# Side-chain swaps in a minibinder against acetyltransferase Pat

The target was the acetyltransferase Pat from Betaproteobacteria.

Target sequence: MNDARHYRAEDRLRDGRSVVIRAITPADKQALLAAYHELDPGTVYMRFFTAHGEPTAKELRDWTEVDFVSIVRLVACVAEGSGERIIGGASMARLAAGDAATSEAEISFTIEEDFQGQGLAGKLLQHLATLARAQGIRRFVAETLLANQAMLAVFRSSGLPMQRRTEDGVVHVSLEL

Starting binder: SESRIARLFRIFVQDLPSLAANESKDELRQIFEETRGFLVAAAAEEPDDPDAGFVFFNFDELYKLFVEN

The predicted pose of the binder on its target:
Amino acid sequence: MNDARHYRAEDRLRDGRSVVIRAITPADKQALLAAYHELDPGTVYMRFFTAHGEPTAKELRDWTEVDFVSIVRLVACVAEGSGERIIGGASMARLAAGDAATSEAEISFTIEEDFQGQGLAGKLLQHLATLARAQGIRRFVAETLLANQAMLAVFRSSGLPMQRRTEDGVVHVSLEL
Amino acid sequence: SESRIARLFRIFVQDLPSLAANESKDELRQIFEETRGFLVAAAAEEPDDPDAGFVFFNFDELYKLFVEN
Repeated sequence: MNDARHYRAEDRLRDGRSVVIRAITPADKQALLAAYHELDPGTVYMRFFTAHGEPTAKELRDWTEVDFVSIVRLVACVAEGSGERIIGGASMARLAAGDAATSEAEISFTIEEDFQGQGLAGKLLQHLATLARAQGIRRFVAETLLANQAMLAVFRSSGLPMQRRTEDGVVHVSLEL
Repeated sequence: SESRIARLFRIFVQDLPSLAANESKDELRQIFEETRGFLVAAAAEEPDDPDAGFVFFNFDELYKLFVEN
């Protein structure tokens, strides 16, 4: 159970820089606030729909204090000075049918714009897949715009059997683990 | 439970950093207007949806907030 909570792996960006893929912790709240201001399209979304310019304390707790059973969150970090900088992350949320957990999880990715095109989404996908299999999850589902060919290429090149269906300009992707 | 309108808008916003890294401003505008077409259709089918107002966001506003800042 706690293997996902303590997950830590080393990986590498396409340009050769080292990256650490690890489980999110409550200590990440400040780093996430910084990344939120730089990367997250949700800053605009939250200003228009919640009247907040920054995440609330509750939102930061919800993002960083996950149970690692129904929701798993990984962050990707690079060295910065004597510390580290979060440059992206990935989440999986196990889907439920009534009161019972299913063998499916919905996945999502957030990658800082300056670190796009480095293969990081594909690496995060593989790290999530490793954790998902250990938890008995057999399928990932995701939604992305048809116009987002870069993300569709990540799914297509993952080595996981893929099915897709397009509706309203959105591609619904299913990946077999 | 997330409405169809809110879901479509969220997916557009979610994808915006990847789109901005790979597409010109004109291409982003086209993608936004195609997405707006789907939002308008959804709002017409569900006029009481509290998220129907999302159809009024415009590209120049989003581009200024996300890409220029």

Every structure and effect described here came from computational prediction, not from measurement.

## 1. R7E

Arg7, in the binder's first helix, formed a salt bridge with target Glu143 and a hydrogen bond to His172. What R7E did to predicted binding was weaken it severely. The mutant could not be placed reliably on the target, plausibly because an attractive ion pair had become two repelling carboxylates.

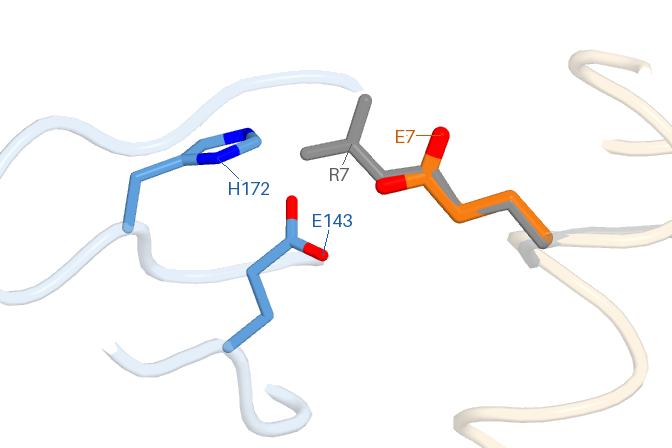
R7E laid onto the earlier pose, with the old side chain gray, the new one orange, and target Glu143 and His172 blue. Only one of the repeated predictions is pictured each time, with dashes for its possible hydrogen bonds; the text follows the consensus of the predictions, so the two can differ.

## 2. L19Y

Further along helix 1, binder Leu19 rested against target Ala147 and Asn148. If L19Y were made, the prediction indicated, binding would be badly compromised. No dependable pose emerged, but a long, rigid phenol may not have fitted the space that suited leucine.

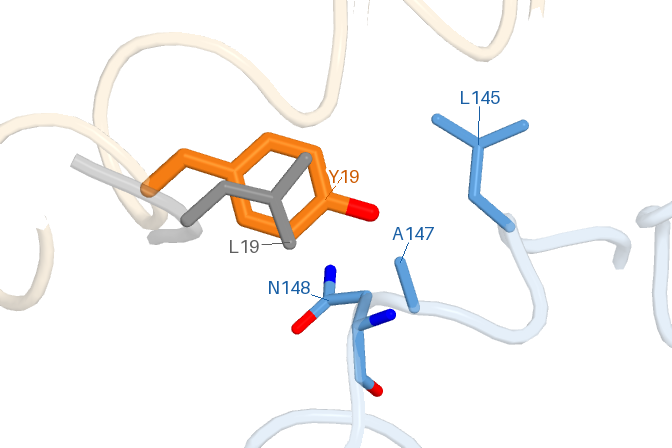
L19Y beside target Leu145, Ala147 and Asn148.

## 3. F38S

Phe38, in binder helix 2, lay over the target's loop residues Asp168 and Gly169. The computation for F38S gave weaker binding. The mutant's placement was uncertain, though serine was probably too short to cover that loop.

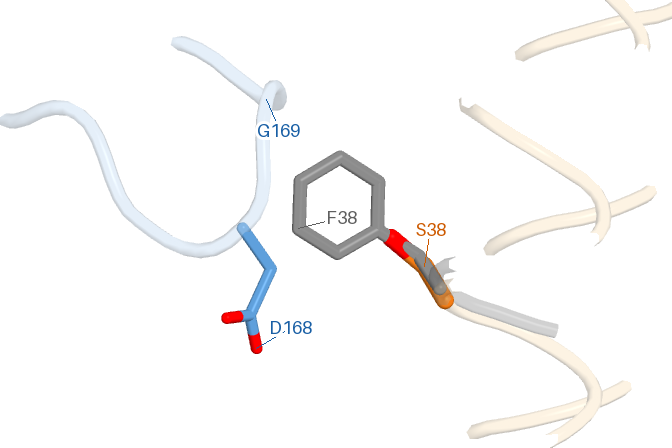
F38S near target Asp168 and Gly169.

## 4. D15M

Binder Asp15, in helix 1, nestled against target Thr144, Leu145 and Asn148, hydrogen-bonding to Thr144, Asn148 and the Leu145 backbone. With D15M in place, modelled binding was weaker than for the incumbent, still the starting design. No trustworthy complex resulted. Methionine presumably could not replace a carboxylate that accepted several hydrogen bonds at once.

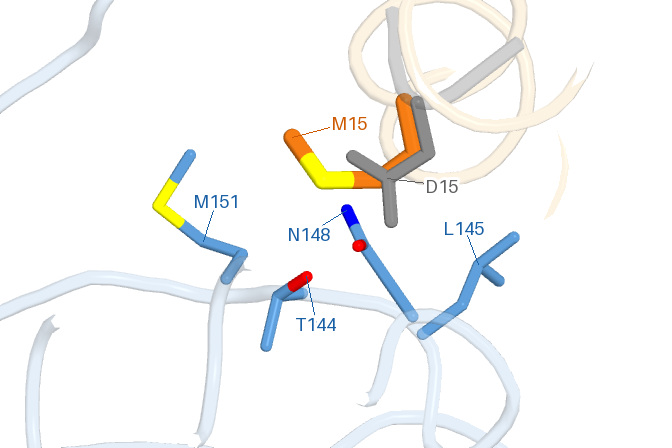
D15M among target Thr144, Leu145, Asn148 and Met151.

## 5. E61R

Glu61, in binder helix 3, had no lasting contact with the target. Introducing E61R raised predicted binding greatly, and this mutant became the incumbent.

Arg61 lay against target Tyr45, and the binder shifted. Its Leu16 and Pro17 met target Met46, and its Asn58 hydrogen-bonded to Tyr45. In exchange, binder Pro17, Ser18 and Phe57 parted from target Pro41, Asn148 and Phe48, respectively. Arginine pairs well with aromatic rings, which may have encouraged the new pose, but the gain could not be assigned to any single contact.

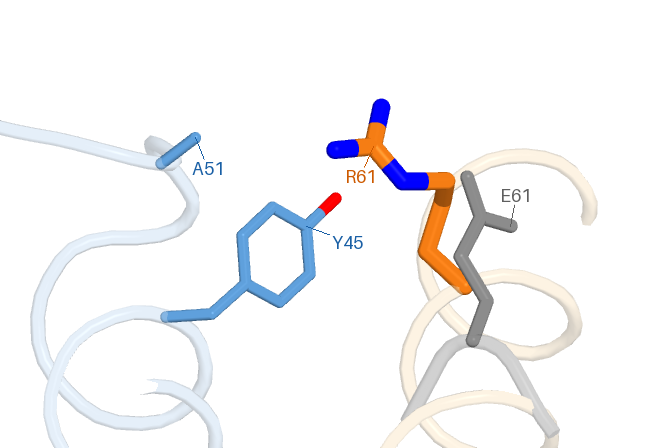
E61R near target Tyr45 and Ala51, with the old binder laid onto the new pose.

## 6. L65R

In the shifted pose, Leu65 of binder helix 3 touched Gly42 and Tyr45 on a target helix. L65R left predicted binding essentially as it was and was not kept. Arg65 found no stable partner. Several other contacts lapsed, including that of binder Arg61 with target Tyr45, while binder Val13 reached Tyr45 and binder Ser18 regained target Asn148. These changes may have offset one another.

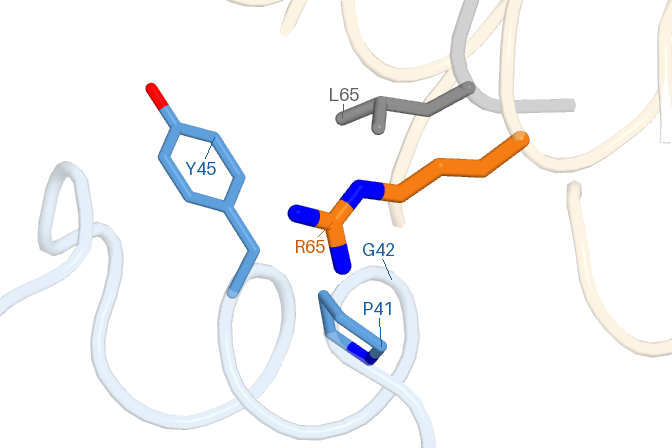
L65R with target Pro41, Gly42 and Tyr45.

## 7. D15L

Binder Asp15 still held its hydrogen bonds to target Thr144, Leu145 and Asn148. Were D15L made, binding would be expected to suffer greatly. The mutant had no convincing pose. Leucine resembles aspartate in shape, so the loss suggested that the polar bonds mattered more than filling the space.

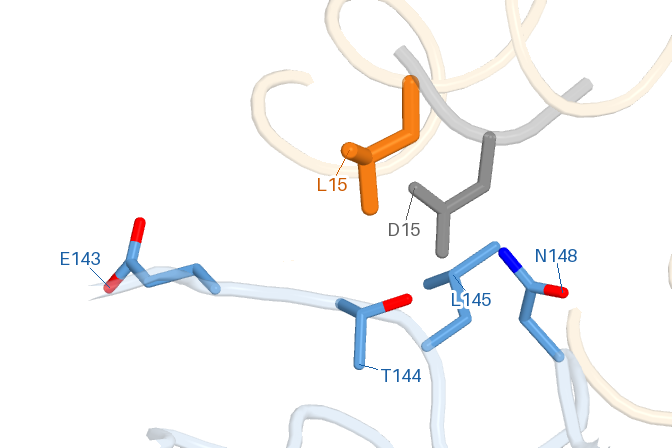
D15L with target Glu143, Thr144, Leu145 and Asn148.

## 8. F66R

Phe66, near the end of binder helix 3, leaned on target Gly42. Tighter binding was computed for F66R, which joined E61R in the incumbent.

Arg66 formed a salt bridge with Glu113 in a target loop. Binder Pro17 also met Glu113, and binder Ser18 recovered its hydrogen bond to target Asn148. Binder Phe9 and Asn58 left target Phe49, and Asn58 lost its bond to target Tyr45. The new ion pair and its accompanying contacts likely outweighed those losses.

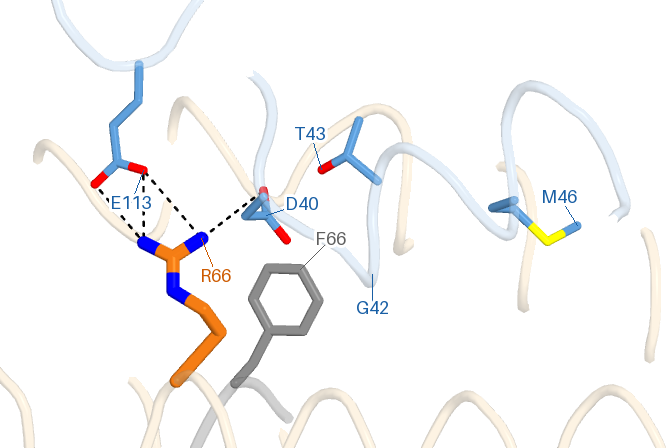
F66R with target Asp40, Gly42, Thr43, Met46 and Glu113.

## 9. Q14R

Gln14, in binder helix 1, hydrogen-bonded to the backbone of Glu143 in a target strand. With Q14R in place, predicted binding fell below the incumbent's. Arg14 kept that bond and binder Asn58 regained target Tyr45, but binder Asp15 no longer packed against target Thr144. The larger side chain may have unsettled its sensitive neighbour.

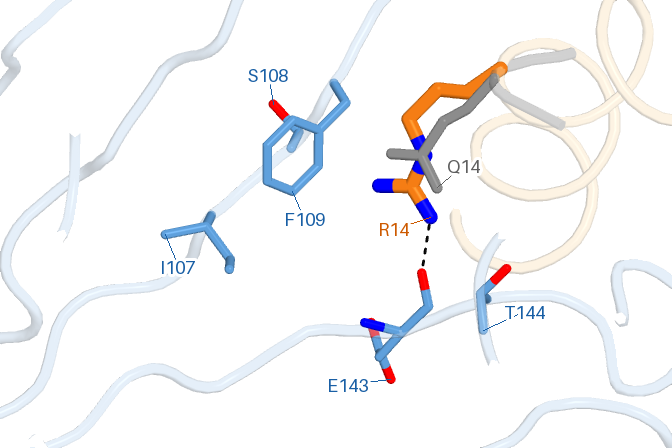
Q14R near target Ser108, Phe109, Glu143 and Thr144.

## 10. I31V

Ile31, in binder helix 2, touched target Ala147. Introducing I31V left modelled binding intact, and the incumbent stood. Valine still reached Ala147, so isoleucine's extra carbon appeared dispensable.

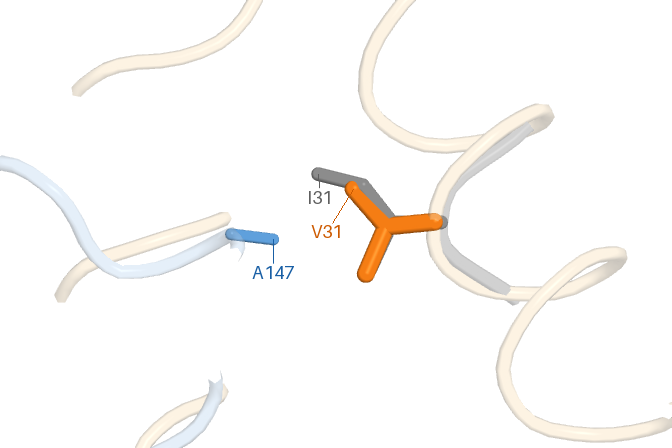
I31V beside target Ala147.

## 11. R4K

Arg4, early in binder helix 1, made a salt bridge with target Asp168. R4K did little to predicted binding and was not carried forward. Lysine preserved the bridge, suggesting that either positive side chain could serve.

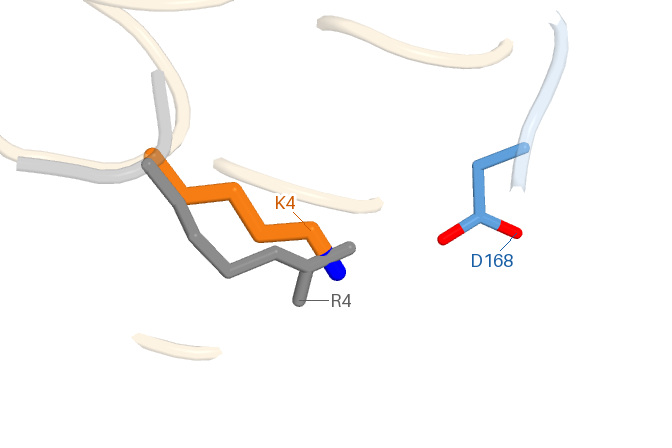
R4K beside target Asp168.

## 12. L65R with Arg66 present

In the current incumbent, binder Leu65 rested on target Pro41. If L65R were made here, binding would be expected to stay much the same, so leucine remained. Arg65 kept the Pro41 contact and added a salt bridge to target Asp40. The cost of stripping water from both charges may have cancelled their attraction.

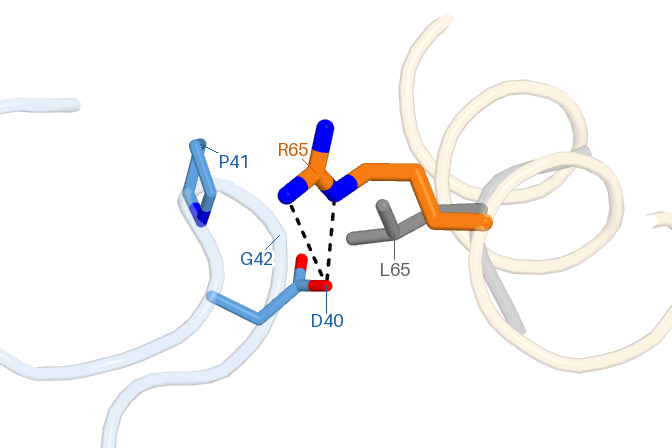
L65R with target Asp40, Pro41 and Gly42.

## 13. F57R

Phe57, in binder helix 3, had originally touched target Phe48 and Phe49 but now lacked a consistent partner. The computation for F57R showed about the same binding, and the swap was dropped. Arg57 was equally unengaged, which probably explained the indifference.

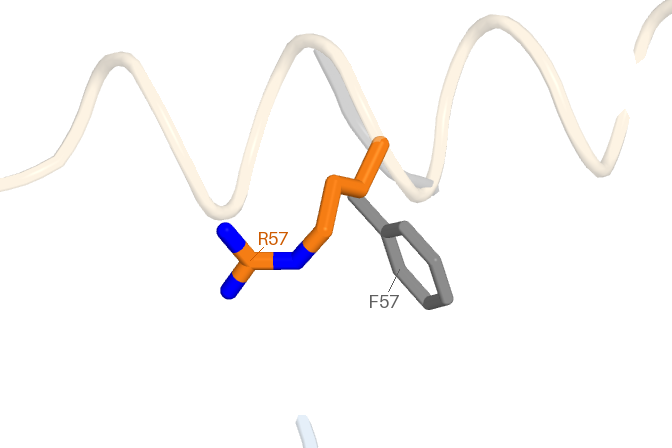
F57R, with no target residue close enough to be drawn.

## 14. S18L

Ser18, in binder helix 1, hydrogen-bonded to target Asn148. With S18L in place, computed binding was weaker than for the incumbent. Leu18 reached target Gln116, Ala150 and Met151, but the hydrogen bond vanished and binder Pro17 left target Glu113. The added packing apparently did not repay these losses.

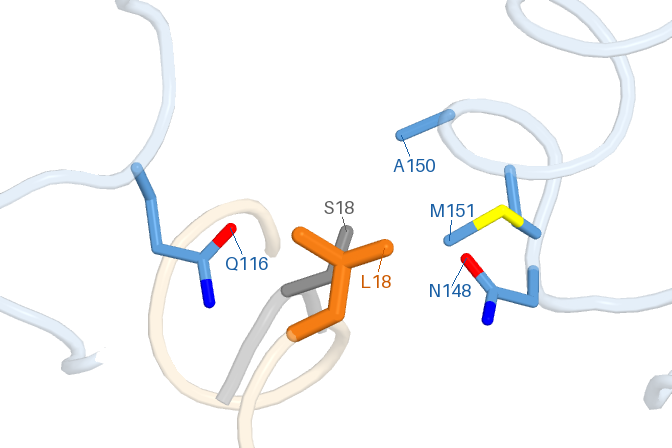
S18L among target Gln116, Asn148, Ala150 and Met151.

## 15. F38K

Binder Phe38 still covered target Asp168 and Gly169. Introducing F38K left predicted binding roughly unchanged, and phenylalanine stayed. Lys38 lay against Asp168 without forming a salt bridge. Set beside the serine mutant, though that was made in the starting design, this suggested that reach mattered more than aromaticity.

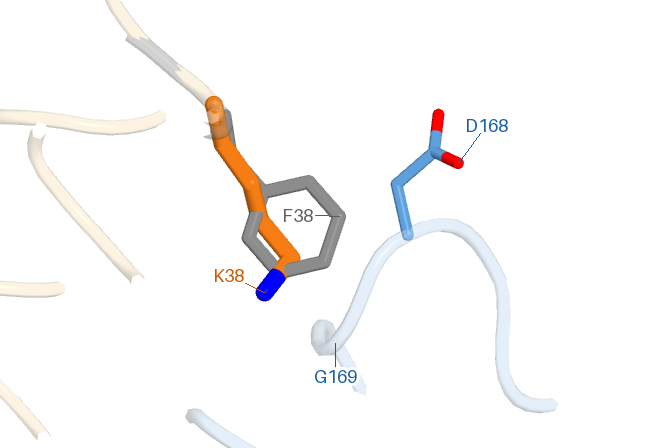
F38K near target Asp168 and Gly169.

## 16. D15L with Arg66 present

Binder Asp15 had retained its bonds to target Thr144, Leu145 and Asn148 through both accepted swaps. What D15L did to modelled binding was again to weaken it sharply. No reliable pose was found, implying that the Arg66 salt bridge could not make up for this polar network.

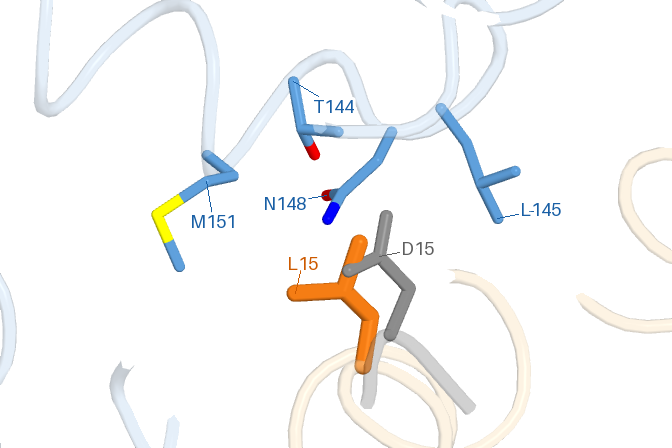
D15L among target Thr144, Leu145, Asn148 and Met151.

## 17. I11W

Ile11, in binder helix 1, sat against the target's strand residues Glu143, Thr144, Leu145 and Val170. If I11W were made, the prediction indicated, binding would be compromised. Trp11 kept Glu143 and Val170 and reached target His172, but lost Thr144 and Leu145, while binder Arg7 lost its salt bridge to Glu143. The indole was probably too bulky for the site.

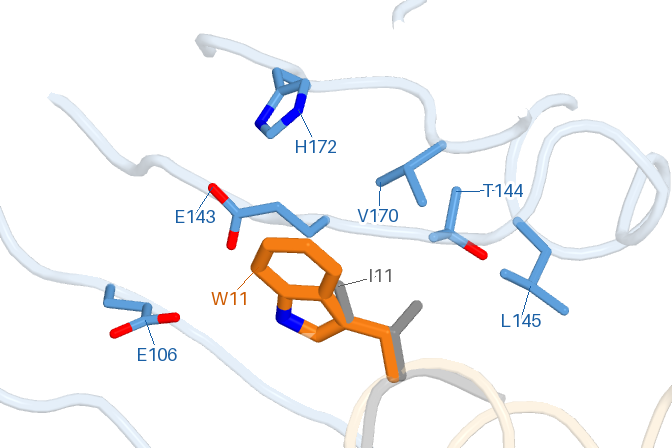
I11W with target Glu143, Thr144, Leu145, Val170 and His172.

## The final design and what the target favored

The best design carried E61R/F66R and was predicted to bind far better than the start, with a confidently modelled interface.

Final binder: SESRIARLFRIFVQDLPSLAANESKDELRQIFEETRGFLVAAAAEEPDDPDAGFVFFNFDRLYKLRVEN

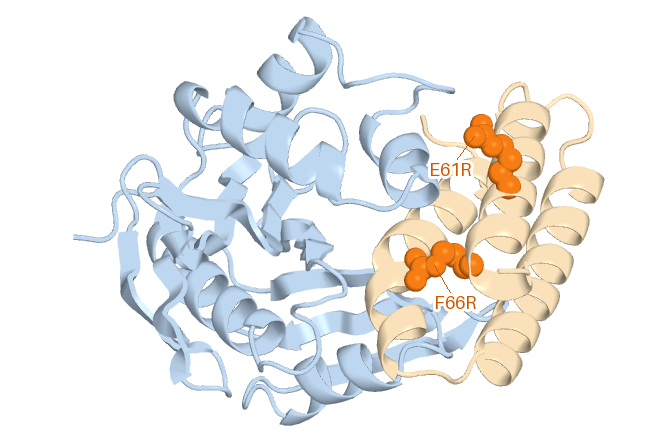
The final complex, with the target pale blue, the binder pale orange and the E61R/F66R side chains as orange spheres.

The predictions favored an interface carried by binder helix 1. It called for aspartate at 15 to bond with target Thr144, Leu145 and Asn148, arginine at 7 opposite target Glu143, and arginine or lysine at 4 opposite target Asp168. Medium-sized aliphatic side chains suited binder positions 11 and 19, while glutamine at 14 and serine at 18 supplied further hydrogen bonds.

Binder helix 2 accepted isoleucine or valine at 31, and phenylalanine or lysine at 38. The gains came from helix 3, with arginine at 61 against target Tyr45 and at 66 against target Glu113. Arginine at 57 or 65 brought no predicted benefit, even when it formed a salt bridge.

The predictions disfavored a binder with a negative charge at 7, hydrophobic replacements at 15 or 18, bulkier side chains at 11, 14 or 19, or a very short one at 38.